A tyrosine on a helix of the target, an SRPBCC family protein from Bacteroidota, lies where the heavy and light chains of an antibody Fv both reach it.

Target sequence: MTEIKSNKSCITMPISEVYAYLSVPANYEVLMPSTVRSFIATDDSATLDIQGLGSVVLAITERNEPTNIVMLPQNKVPFKFDLQWHLKSLSENETEVQAVINAELNFMMKMMAEKLLTDFLNVQVHKLSGHLK

Starting Fv: VH: EVQLQESGPSLVKPSQTLSLTCSVTGDSVTDDQWSWIRKFPGNKLEYMGYIGPRGSTYYHPSLKSRISITRDTSKNQHYLQLSSVTTEDTATYYCANHRFTYWGEGTLVTVSA VL: DIVLTQSPATLSVTPGDSVSLSCRASQSVSNQLHWYQQKSHESPRLLIKYASFRASGIPSRFSGSGSGTDFTLSINSVETEDFGMYFCQQRHGSSYTFGGGTKLEIK

Modelled complex:
Amino acid sequence: MTEIKSNKSCITMPISEVYAYLSVPANYEVLMPSTVRSFIATDDSATLDIQGLGSVVLAITERNEPTNIVMLPQNKVPFKFDLQWHLKSLSENETEVQAVINAELNFMMKMMAEKLLTDFLNVQVHKLSGHLK
Amino acid sequence: EVQLQESGPSLVKPSQTLSLTCSVTGDSVTDDQWSWIRKFPGNKLEYMGYIGPRGSTYYHPSLKSRISITRDTSKNQHYLQLSSVTTEDTATYYCANHRFTYWGEGTLVTVSA
Amino acid sequence: DIVLTQSPATLSVTPGDSVSLSCRASQSVSNQLHWYQQKSHESPRLLIKYASFRASGIPSRFSGSGSGTDFTLSINSVETEDFGMYFCQQRHGSSYTFGGGTKLEIK
């Protein structure tokens, strides 16, 4: 199991407000990098069309308010993984966020995919900080 | 500061297509979700749908057969089309950003013979 | 669709009164509930986001509470500029809906 972490970012916003934003799959559309060609959300899931990888249906399967959200693929994917958001209150109006992918990658996949997945997560964290200013 | 402005005809005949433009300044139409909302004469608000940063759309189910939201990224505009209108589509039409922190001024569209 | 029921439909008050407006959801929306004010001939203005957080520039006399299905907007000491329509909106999932509104009017 390979753990891929985004940069940590500090958002000047209460943790419960950041959590509430990340609890809605439709909100993730504005966080996606350009490699995501299309994005369609339901109440608990999002379908992403990722350039070079194909369609992934991610659902929020755990809602551990206010600190953690866990997403799992609902369709057949090339490797098993989860995507998690971790939130930590630094003060009443400051929240630290980090996105994490835990993936079953063999050595070859790891060498090819680790940077791409890290960049994917870092774009989301960067855009989240911009939207929640 | 983000600013939104609706424009288009104020009078549309029944069975025609209502077409409105939302002009966006202070942000890029490709950087957010952009919504259309309407207010009926009885002060009832109805969410119509949005267009996302990649051109994907969501439409309220009650309008799905008649609504189209599109964009022109070079003009930084997005557009509402509502086909086969009736007098019941008479409303003030608004555009708004993803978090509904910015709204246009609204434009009244009357559907009348 | 999640139905939002606002009550009362009309609330007549004198400036200086304190009031509470109700919004009830047909199913849980967690804290994905927002409040808007709309004065005559103006666009809606976001007042309260996520049930309890005042939007930027909103006076402290406005406050929100609740979660799940029952939500309240409170206005302490109503001022003359506060008269108008108040709407709740849910944004749970991708389907957004508005309540029917409460009209706050001068007695």
């Amino acid at each position: 199991m390979t753990e891929i972490k985004s940069n940590k970012s500090c958002i000047t916003m209460p943790i419960s407000e950041v959590y509430a934003y990340l609890s809605v799959p439709a909100n993730y559309e504005v966080l996606m990098p350009s490699t995501v060609r299309s994005f369609i959300a339901t109440d608990d899931s999002a379908t992403l069309d990722i350039q070079g990888l194909g369609s992934v249906v991610l659902a929020i399967t755990e809602r551990n308010e206010p600190t953690n959200i866990v997403m799992l693929p609902q369709n057949k994917v090339p490797f098993k993984f989860d995507l998690q958001w971790h939130l930590k209150s630094l003060s009443e109006n400051e929240t630290e966020v980090q996105a994490v992918i835990n993936a079953e990658l063999n050595f070859m996949m790891k060498m090819m995919a680790e940077k791409l997945l890290t960049d994917f997560l870092n774009v989301q964290v960067h855009k989240l900080s911009g939207h929640l200013k | 500061e983000v600013q939104l402005q609706e424009s288009g005809p104020s009078l549309v005949k029944p069975s025609q297509t209502l077409s409105l433009t939302c002009s966006v300044t202070g942000d890029s139409v490709t950087d957010d979700q952009w919504s259309w909302i309407r207010k009926f004469p009885g002060n009832k608000l109805e969410y119509m749908g949005y267009i996302g940063p990649r051109g994907s759309t969501y439409y309220h189910p009650s309008l799905k057969s008649r609504i189209s939201i599109t964009r022109d990224t070079s003009k930084n505009q997005h557009y509402l089309q509502l086909s086969s209108v009736t007098t019941e589509d008479t409303a003030t039409y608004y555009c708004a950003n993803h978090r509904f922190t910015y709204w246009g001024e609204g434009t009244l569209v009357t559907v009348s013979a | 669709d999640i139905v939002l029921t606002q009550s009362p439909a009309t609330l007549s008050v004198t400036p200086g009164d304190s009031v509470s407006l109700s919004c009830r959801a047909s199913q849980s929306v967690s804290n994905q509930l927002h409040w808007y004010q709309q004065k005559s001939h103006e666009s809606p203005r976001l007042l309260i986001k996520y049930a309890s957080f005042r939007a930027s520039g909103i006076p402290s006399r406005f406050s929100g509470s609740g979660s799940g299905t029952d939500f309240t907007l409170s206005i302490n000491s109503v001022e003359t500029e506060d008269f108008g329509m108040y709407f709740c909106q849910q944004r749970h999932g991708s389907s957004y809906t508005f309540g029917g509104g409460t009209k706050l009017e001068i007695k």

Numbering is sequential along each chain. All structures and effects here are computed, with nothing measured in a lab.

That tyrosine, target Y21, initially meets heavy-chain H98 and R99 and light-chain Y50. Heavy-chain Q33, P53 and R54 gather around target E29, while light-chain K49 and F53 rest against target E17. Each round alters the current lead, the best design so far.

## Round 1: heavy-chain R99L + light-chain H92R

With heavy-chain R99L + light-chain H92R, predicted binding improves over the starting design. In CDR-H3, leucine keeps the packing against target Y21 but gives up a hydrogen bond to the backbone of target H131. In CDR-L3, where histidine only grazed target D43, arginine bonds to that residue's backbone and forms a salt bridge with target D44.

A positive charge plausibly suits this acidic loop, despite target R63 nearby, but either substitution could supply the gain. Both carry forward.

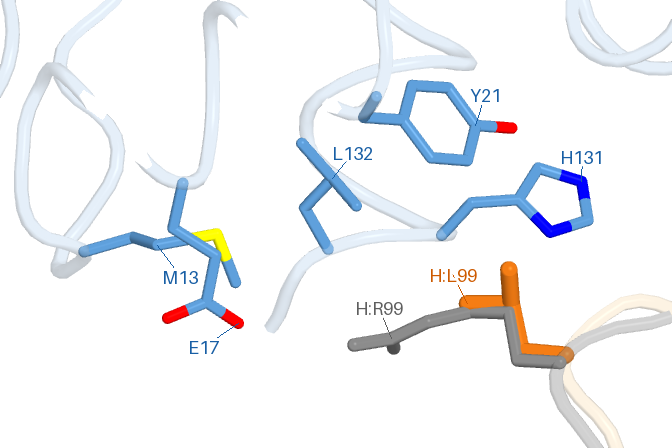
Heavy-chain R99L beside target Y21 and H131, with the old side chain gray, the new one orange and target residues blue. In every panel, a dashed line is a polar contact in that particular model; the description keeps to bonds found in a majority of the models.

## Round 2: light-chain F53K

Light-chain F53K leaves the predicted hold on the target far looser than the current lead's. The CDR-L2 phenylalanine lies against target P14, S16 and E17, and with lysine the Fv cannot be placed reliably. Lysine might seem a match for the glutamate, but the patch appears to prefer a broad ring to a flexible charge. Phenylalanine stays.

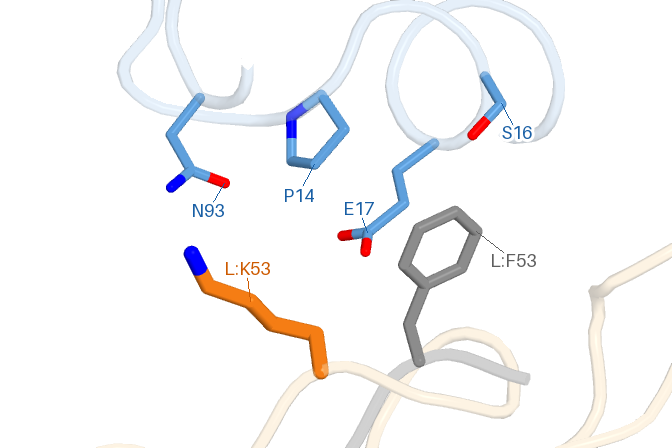
Light-chain F53K with target P14, S16 and E17.

## Round 3: light-chain R92L + G93E

The modeled complex suggests that light-chain R92L + G93E binds about as well as the current lead. Leucine loses the arginine's bonds to target D43 and D44, and glutamate puts a negative charge near target D43. Heavy-chain S56 gains a hydrogen bond to target E29, while heavy-chain H98 loses one to target N27. These mostly unfavorable changes do not explain the even result. Neither substitution is kept.

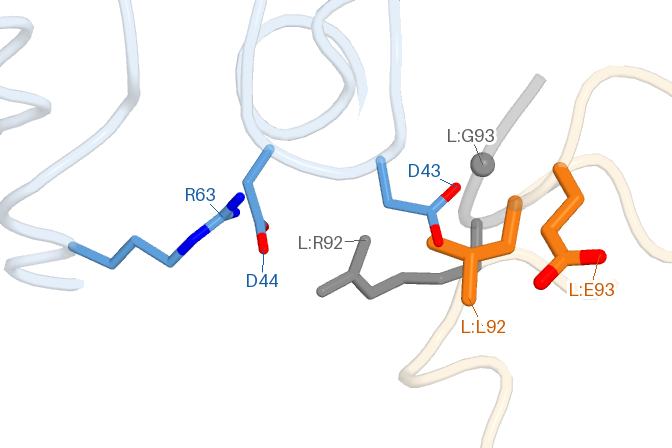
Light-chain R92L + G93E with target D43, D44 and R63.

## Round 4: light-chain R92Y

Light-chain R92Y merits a look because it is predicted to impair binding relative to the current lead. Tyrosine only brushes target D43, losing both the backbone hydrogen bond there and the salt bridge to target D44. Those losses may contribute, but round 3 tolerates them, so the ring's bulk or the different neighbor at light-chain position 93 may also matter. Arginine remains.

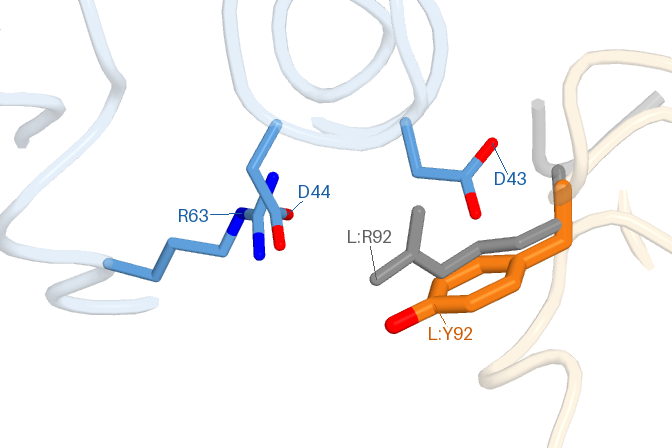
Light-chain R92Y with target D43, D44 and R63.

## Round 5: heavy-chain R54Y + light-chain R92H

If heavy-chain R54Y + light-chain R92H is built into the current lead, the target is expected to find it a looser partner. The CDR-H2 arginine hydrogen-bonds to the backbone of target E29, M32, P33 and V36. Tyrosine rests against target E29, M32 and R37, but keeps only the bond to M32. The CDR-L3 histidine makes no lasting contact.

Arginine can donate to several backbone carbonyls at once, which a hydroxyl cannot, though the cost here cannot be divided between the substitutions. Both are dropped.

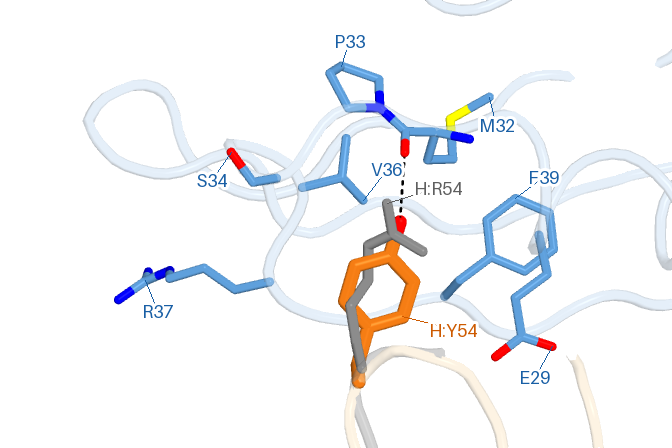
Heavy-chain R54Y with target E29, M32, P33, V36 and R37.

## Round 6: heavy-chain Q33W

For heavy-chain Q33W, computed binding deteriorates sharply from the current lead. The CDR-H1 glutamine hydrogen-bonds to target E29 and the backbone of target A26, whereas the tryptophan variant yields no trustworthy complex. The large indole probably cannot fit this spot or reproduce the amide's bonds. Glutamine is retained.

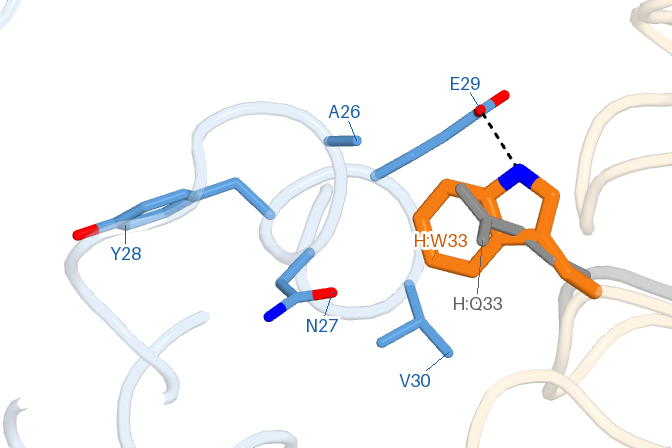
Heavy-chain Q33W with target A26, E29 and V30.

## Round 7: heavy-chain D32L + P53A

Heavy-chain D32L + P53A makes the modeled grip much weaker than the current lead's. Beforehand, the CDR-H1 aspartate skims target V30 and H131, and the CDR-H2 proline sits against target E29 and V30. Afterward, the arrangement is too uncertain for contacts to be read, so this round alone cannot assign the loss. The pair is set aside.

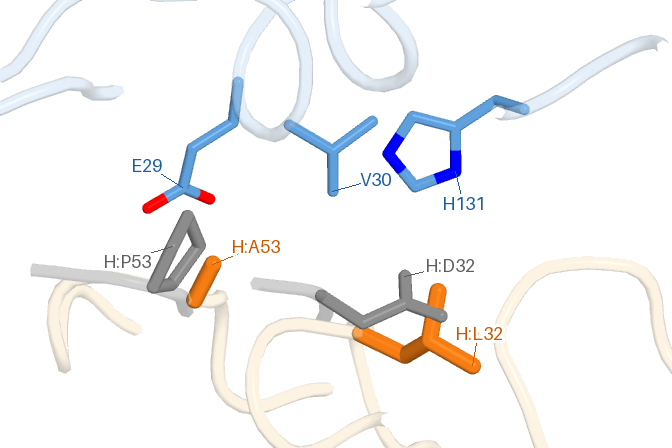
Heavy-chain D32L + P53A with target E29, V30 and H131.

## Round 8: light-chain G93S

Modeling suggests that light-chain G93S tightens binding compared with the current lead. Glycine in CDR-L3 scarcely reaches target D43, while serine hydrogen-bonds to it. A small, neutral hydroxyl is a natural partner for a carboxylate, and replacing glycine may also steady the loop. The substitution joins the current lead.

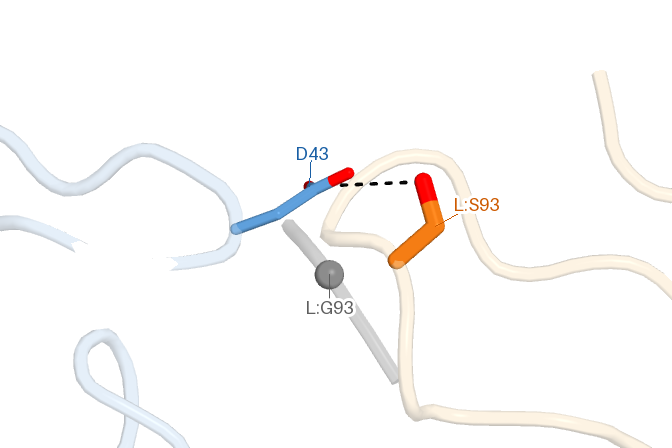
Light-chain G93S with target D43.

## Round 9: heavy-chain P53N + light-chain S94Y

Heavy-chain P53N + light-chain S94Y is of interest because predicted binding falls far below the current lead's. Asparagine stays against target V30 and bonds to its backbone, but loses proline's packing on target E29. Tyrosine lies against target A26 and A41, while the hydrogen bond from the light-chain S94 backbone to target D43 disappears.

The new contacts may come at the price of displacing either binder loop, and neither substitution is tested alone. The current lead stands.

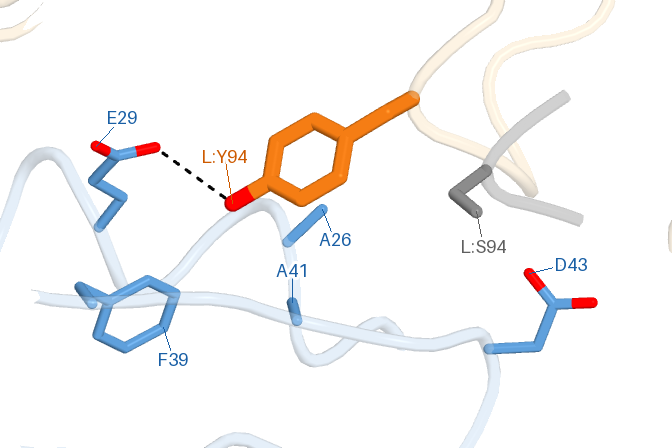
Light-chain S94Y with target A26, A41 and D43.

## Round 10: heavy-chain R54Y + light-chain S93D

Putting heavy-chain R54Y + light-chain S93D into the current lead gives the target a looser predicted partner. Tyrosine trades the arginine's backbone hydrogen bonds for packing against target M32. Aspartate replaces serine's bond to target D43 with a like charge, and light-chain S94 loses its backbone bond there too. Lost bonds and repulsion could both contribute. Neither substitution carries forward.

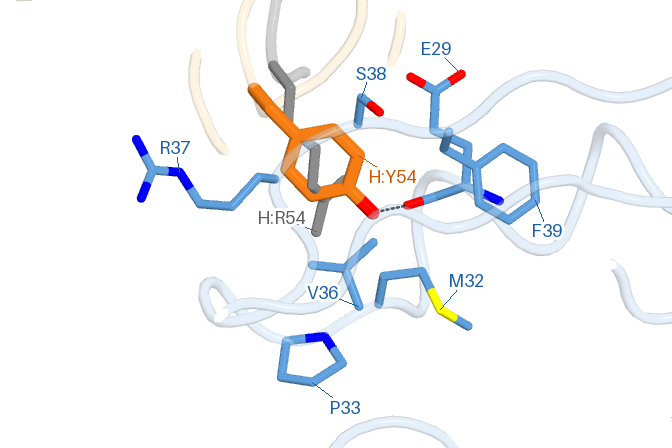
Heavy-chain R54Y with target E29, M32, P33 and V36.

## Round 11: heavy-chain P53A

With heavy-chain P53A alone, predicted binding stays about level with the current lead. Proline's packing against target E29 and V30 gives way to hydrogen bonds from the backbone of heavy-chain A53 and R54 to target E29. Unlike proline, alanine has a backbone NH to donate. Meanwhile, heavy-chain H98 loses its bond to target Y21.

Gains and losses seem to cancel, and proline stays. The result also implicates heavy-chain D32L, alone or in combination, in the round 7 loss.

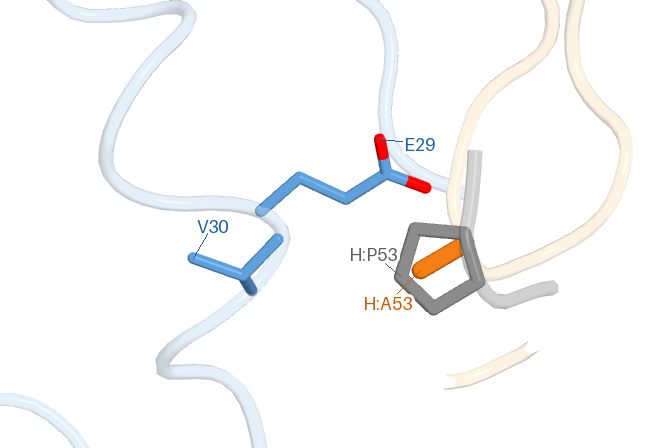
Heavy-chain P53A with target E29 and V30.

## Round 12: heavy-chain Y50T + P53A

Heavy-chain Y50T + P53A leaves the computed hold tighter than the current lead's. The CDR-H2 tyrosine lightly touches target A26 and E29, and threonine makes no persistent contact. The contact changes of round 11 recur, and heavy-chain R54 now adds a salt bridge to target E29.

Since alanine alone is neutral, the gain appears to need threonine, by itself or together with alanine. Removing the ring may give the glutamate room to settle against the binder's loop. Both substitutions are kept.

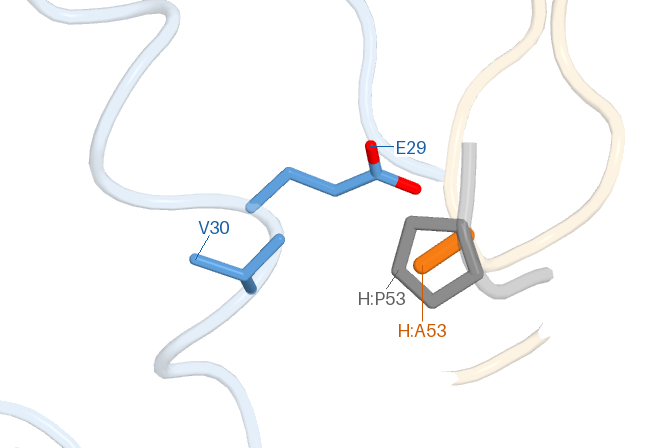
Heavy-chain P53A with target E29 and V30.

## Round 13: heavy-chain T101H + light-chain F53T

The modeled complex indicates that heavy-chain T101H + light-chain F53T greatly loosens binding versus the current lead. Heavy-chain position 101 has no stable target contact before or after. The light-chain threonine merely grazes target E17, where phenylalanine covered target P14, S16 and E17. Lost ring packing is the likelier cause, in line with round 2, though an indirect effect of the histidine is possible. Both are discarded.

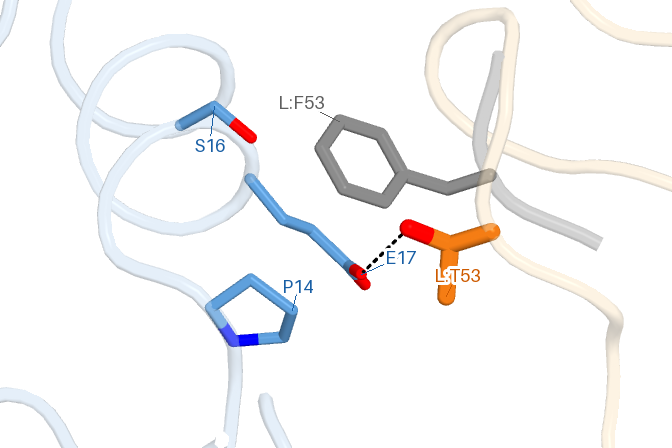
Light-chain F53T with target P14, S16 and E17.

## Round 14: heavy-chain Q33N + light-chain Y96H

Heavy-chain Q33N + light-chain Y96H deserves attention because it is predicted to bind much more weakly than the current lead. Asparagine loses glutamine's hydrogen bonds to target A26 and E29, and histidine loses a faint contact with target A26. Heavy-chain R54 also gives up its salt bridge to target E29 and its bond to that residue's backbone.

New bonds from heavy-chain S56 to target E29 and F39 apparently do not compensate. The shorter amide may simply fall short, although the light-chain substitution could share the blame. Neither is adopted.

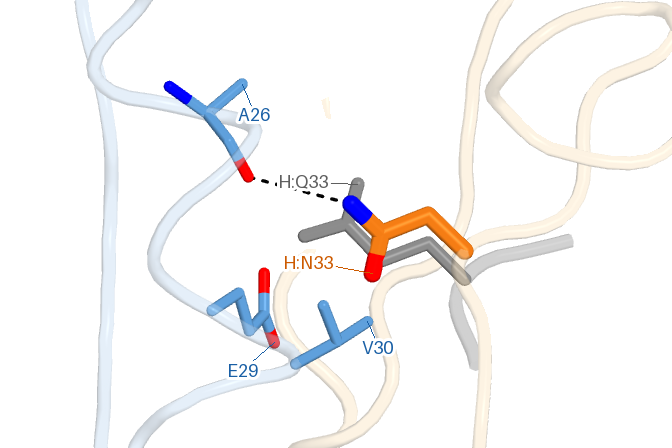
Heavy-chain Q33N with target A26, E29 and V30.

## The resulting design

The best design comes from round 12 and is predicted to bind far better than the start, with a confidently modeled interface. It carries heavy-chain Y50T + P53A + R99L and light-chain H92R + G93S.

Final Fv: VH: EVQLQESGPSLVKPSQTLSLTCSVTGDSVTDDQWSWIRKFPGNKLEYMGTIGARGSTYYHPSLKSRISITRDTSKNQHYLQLSSVTTEDTATYYCANHLFTYWGEGTLVTVSA VL: DIVLTQSPATLSVTPGDSVSLSCRASQSVSNQLHWYQQKSHESPRLLIKYASFRASGIPSRFSGSGSGTDFTLSINSVETEDFGMYFCQQRRSSSYTFGGGTKLEIK

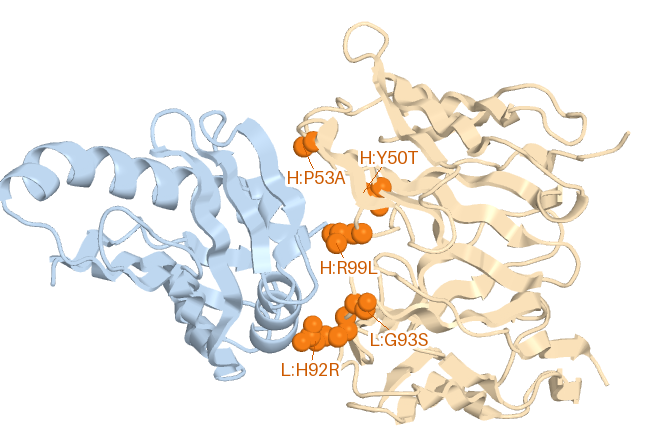
The whole final complex, with the target pale blue, the binder pale orange and side chains that differ from the start as orange spheres.

## What this target wants

Around target E29, the predictions favor well-placed hydrogen bonding: glutamine at heavy-chain 33, and arginine at heavy-chain 54 to reach the target backbone from E29 to V36. Small residues at heavy-chain 50 and 53, threonine and alanine together, support that arrangement.

Along the target's P14 to Y21 stretch, they favor packing. Phenylalanine suits light-chain 53, and leucine at heavy-chain 99 serves against target Y21. Light-chain K49 and Y50 also contact this stretch but are never varied.

At the acidic target D43 and D44, they favor serine at light-chain 93 and arginine at light-chain 92, although the arginine is dispensable in one pairing. The serine's own hydrogen bond is not evident in the final model, where the light-chain S94 backbone bonds to target D43.

The predictions argue most clearly against replacing light-chain F53 or heavy-chain Q33, and also against tyrosine at light-chain 92. On evidence from pairs only, they counsel caution with heavy-chain D32L, P53N and R54Y and light-chain S93D and S94Y.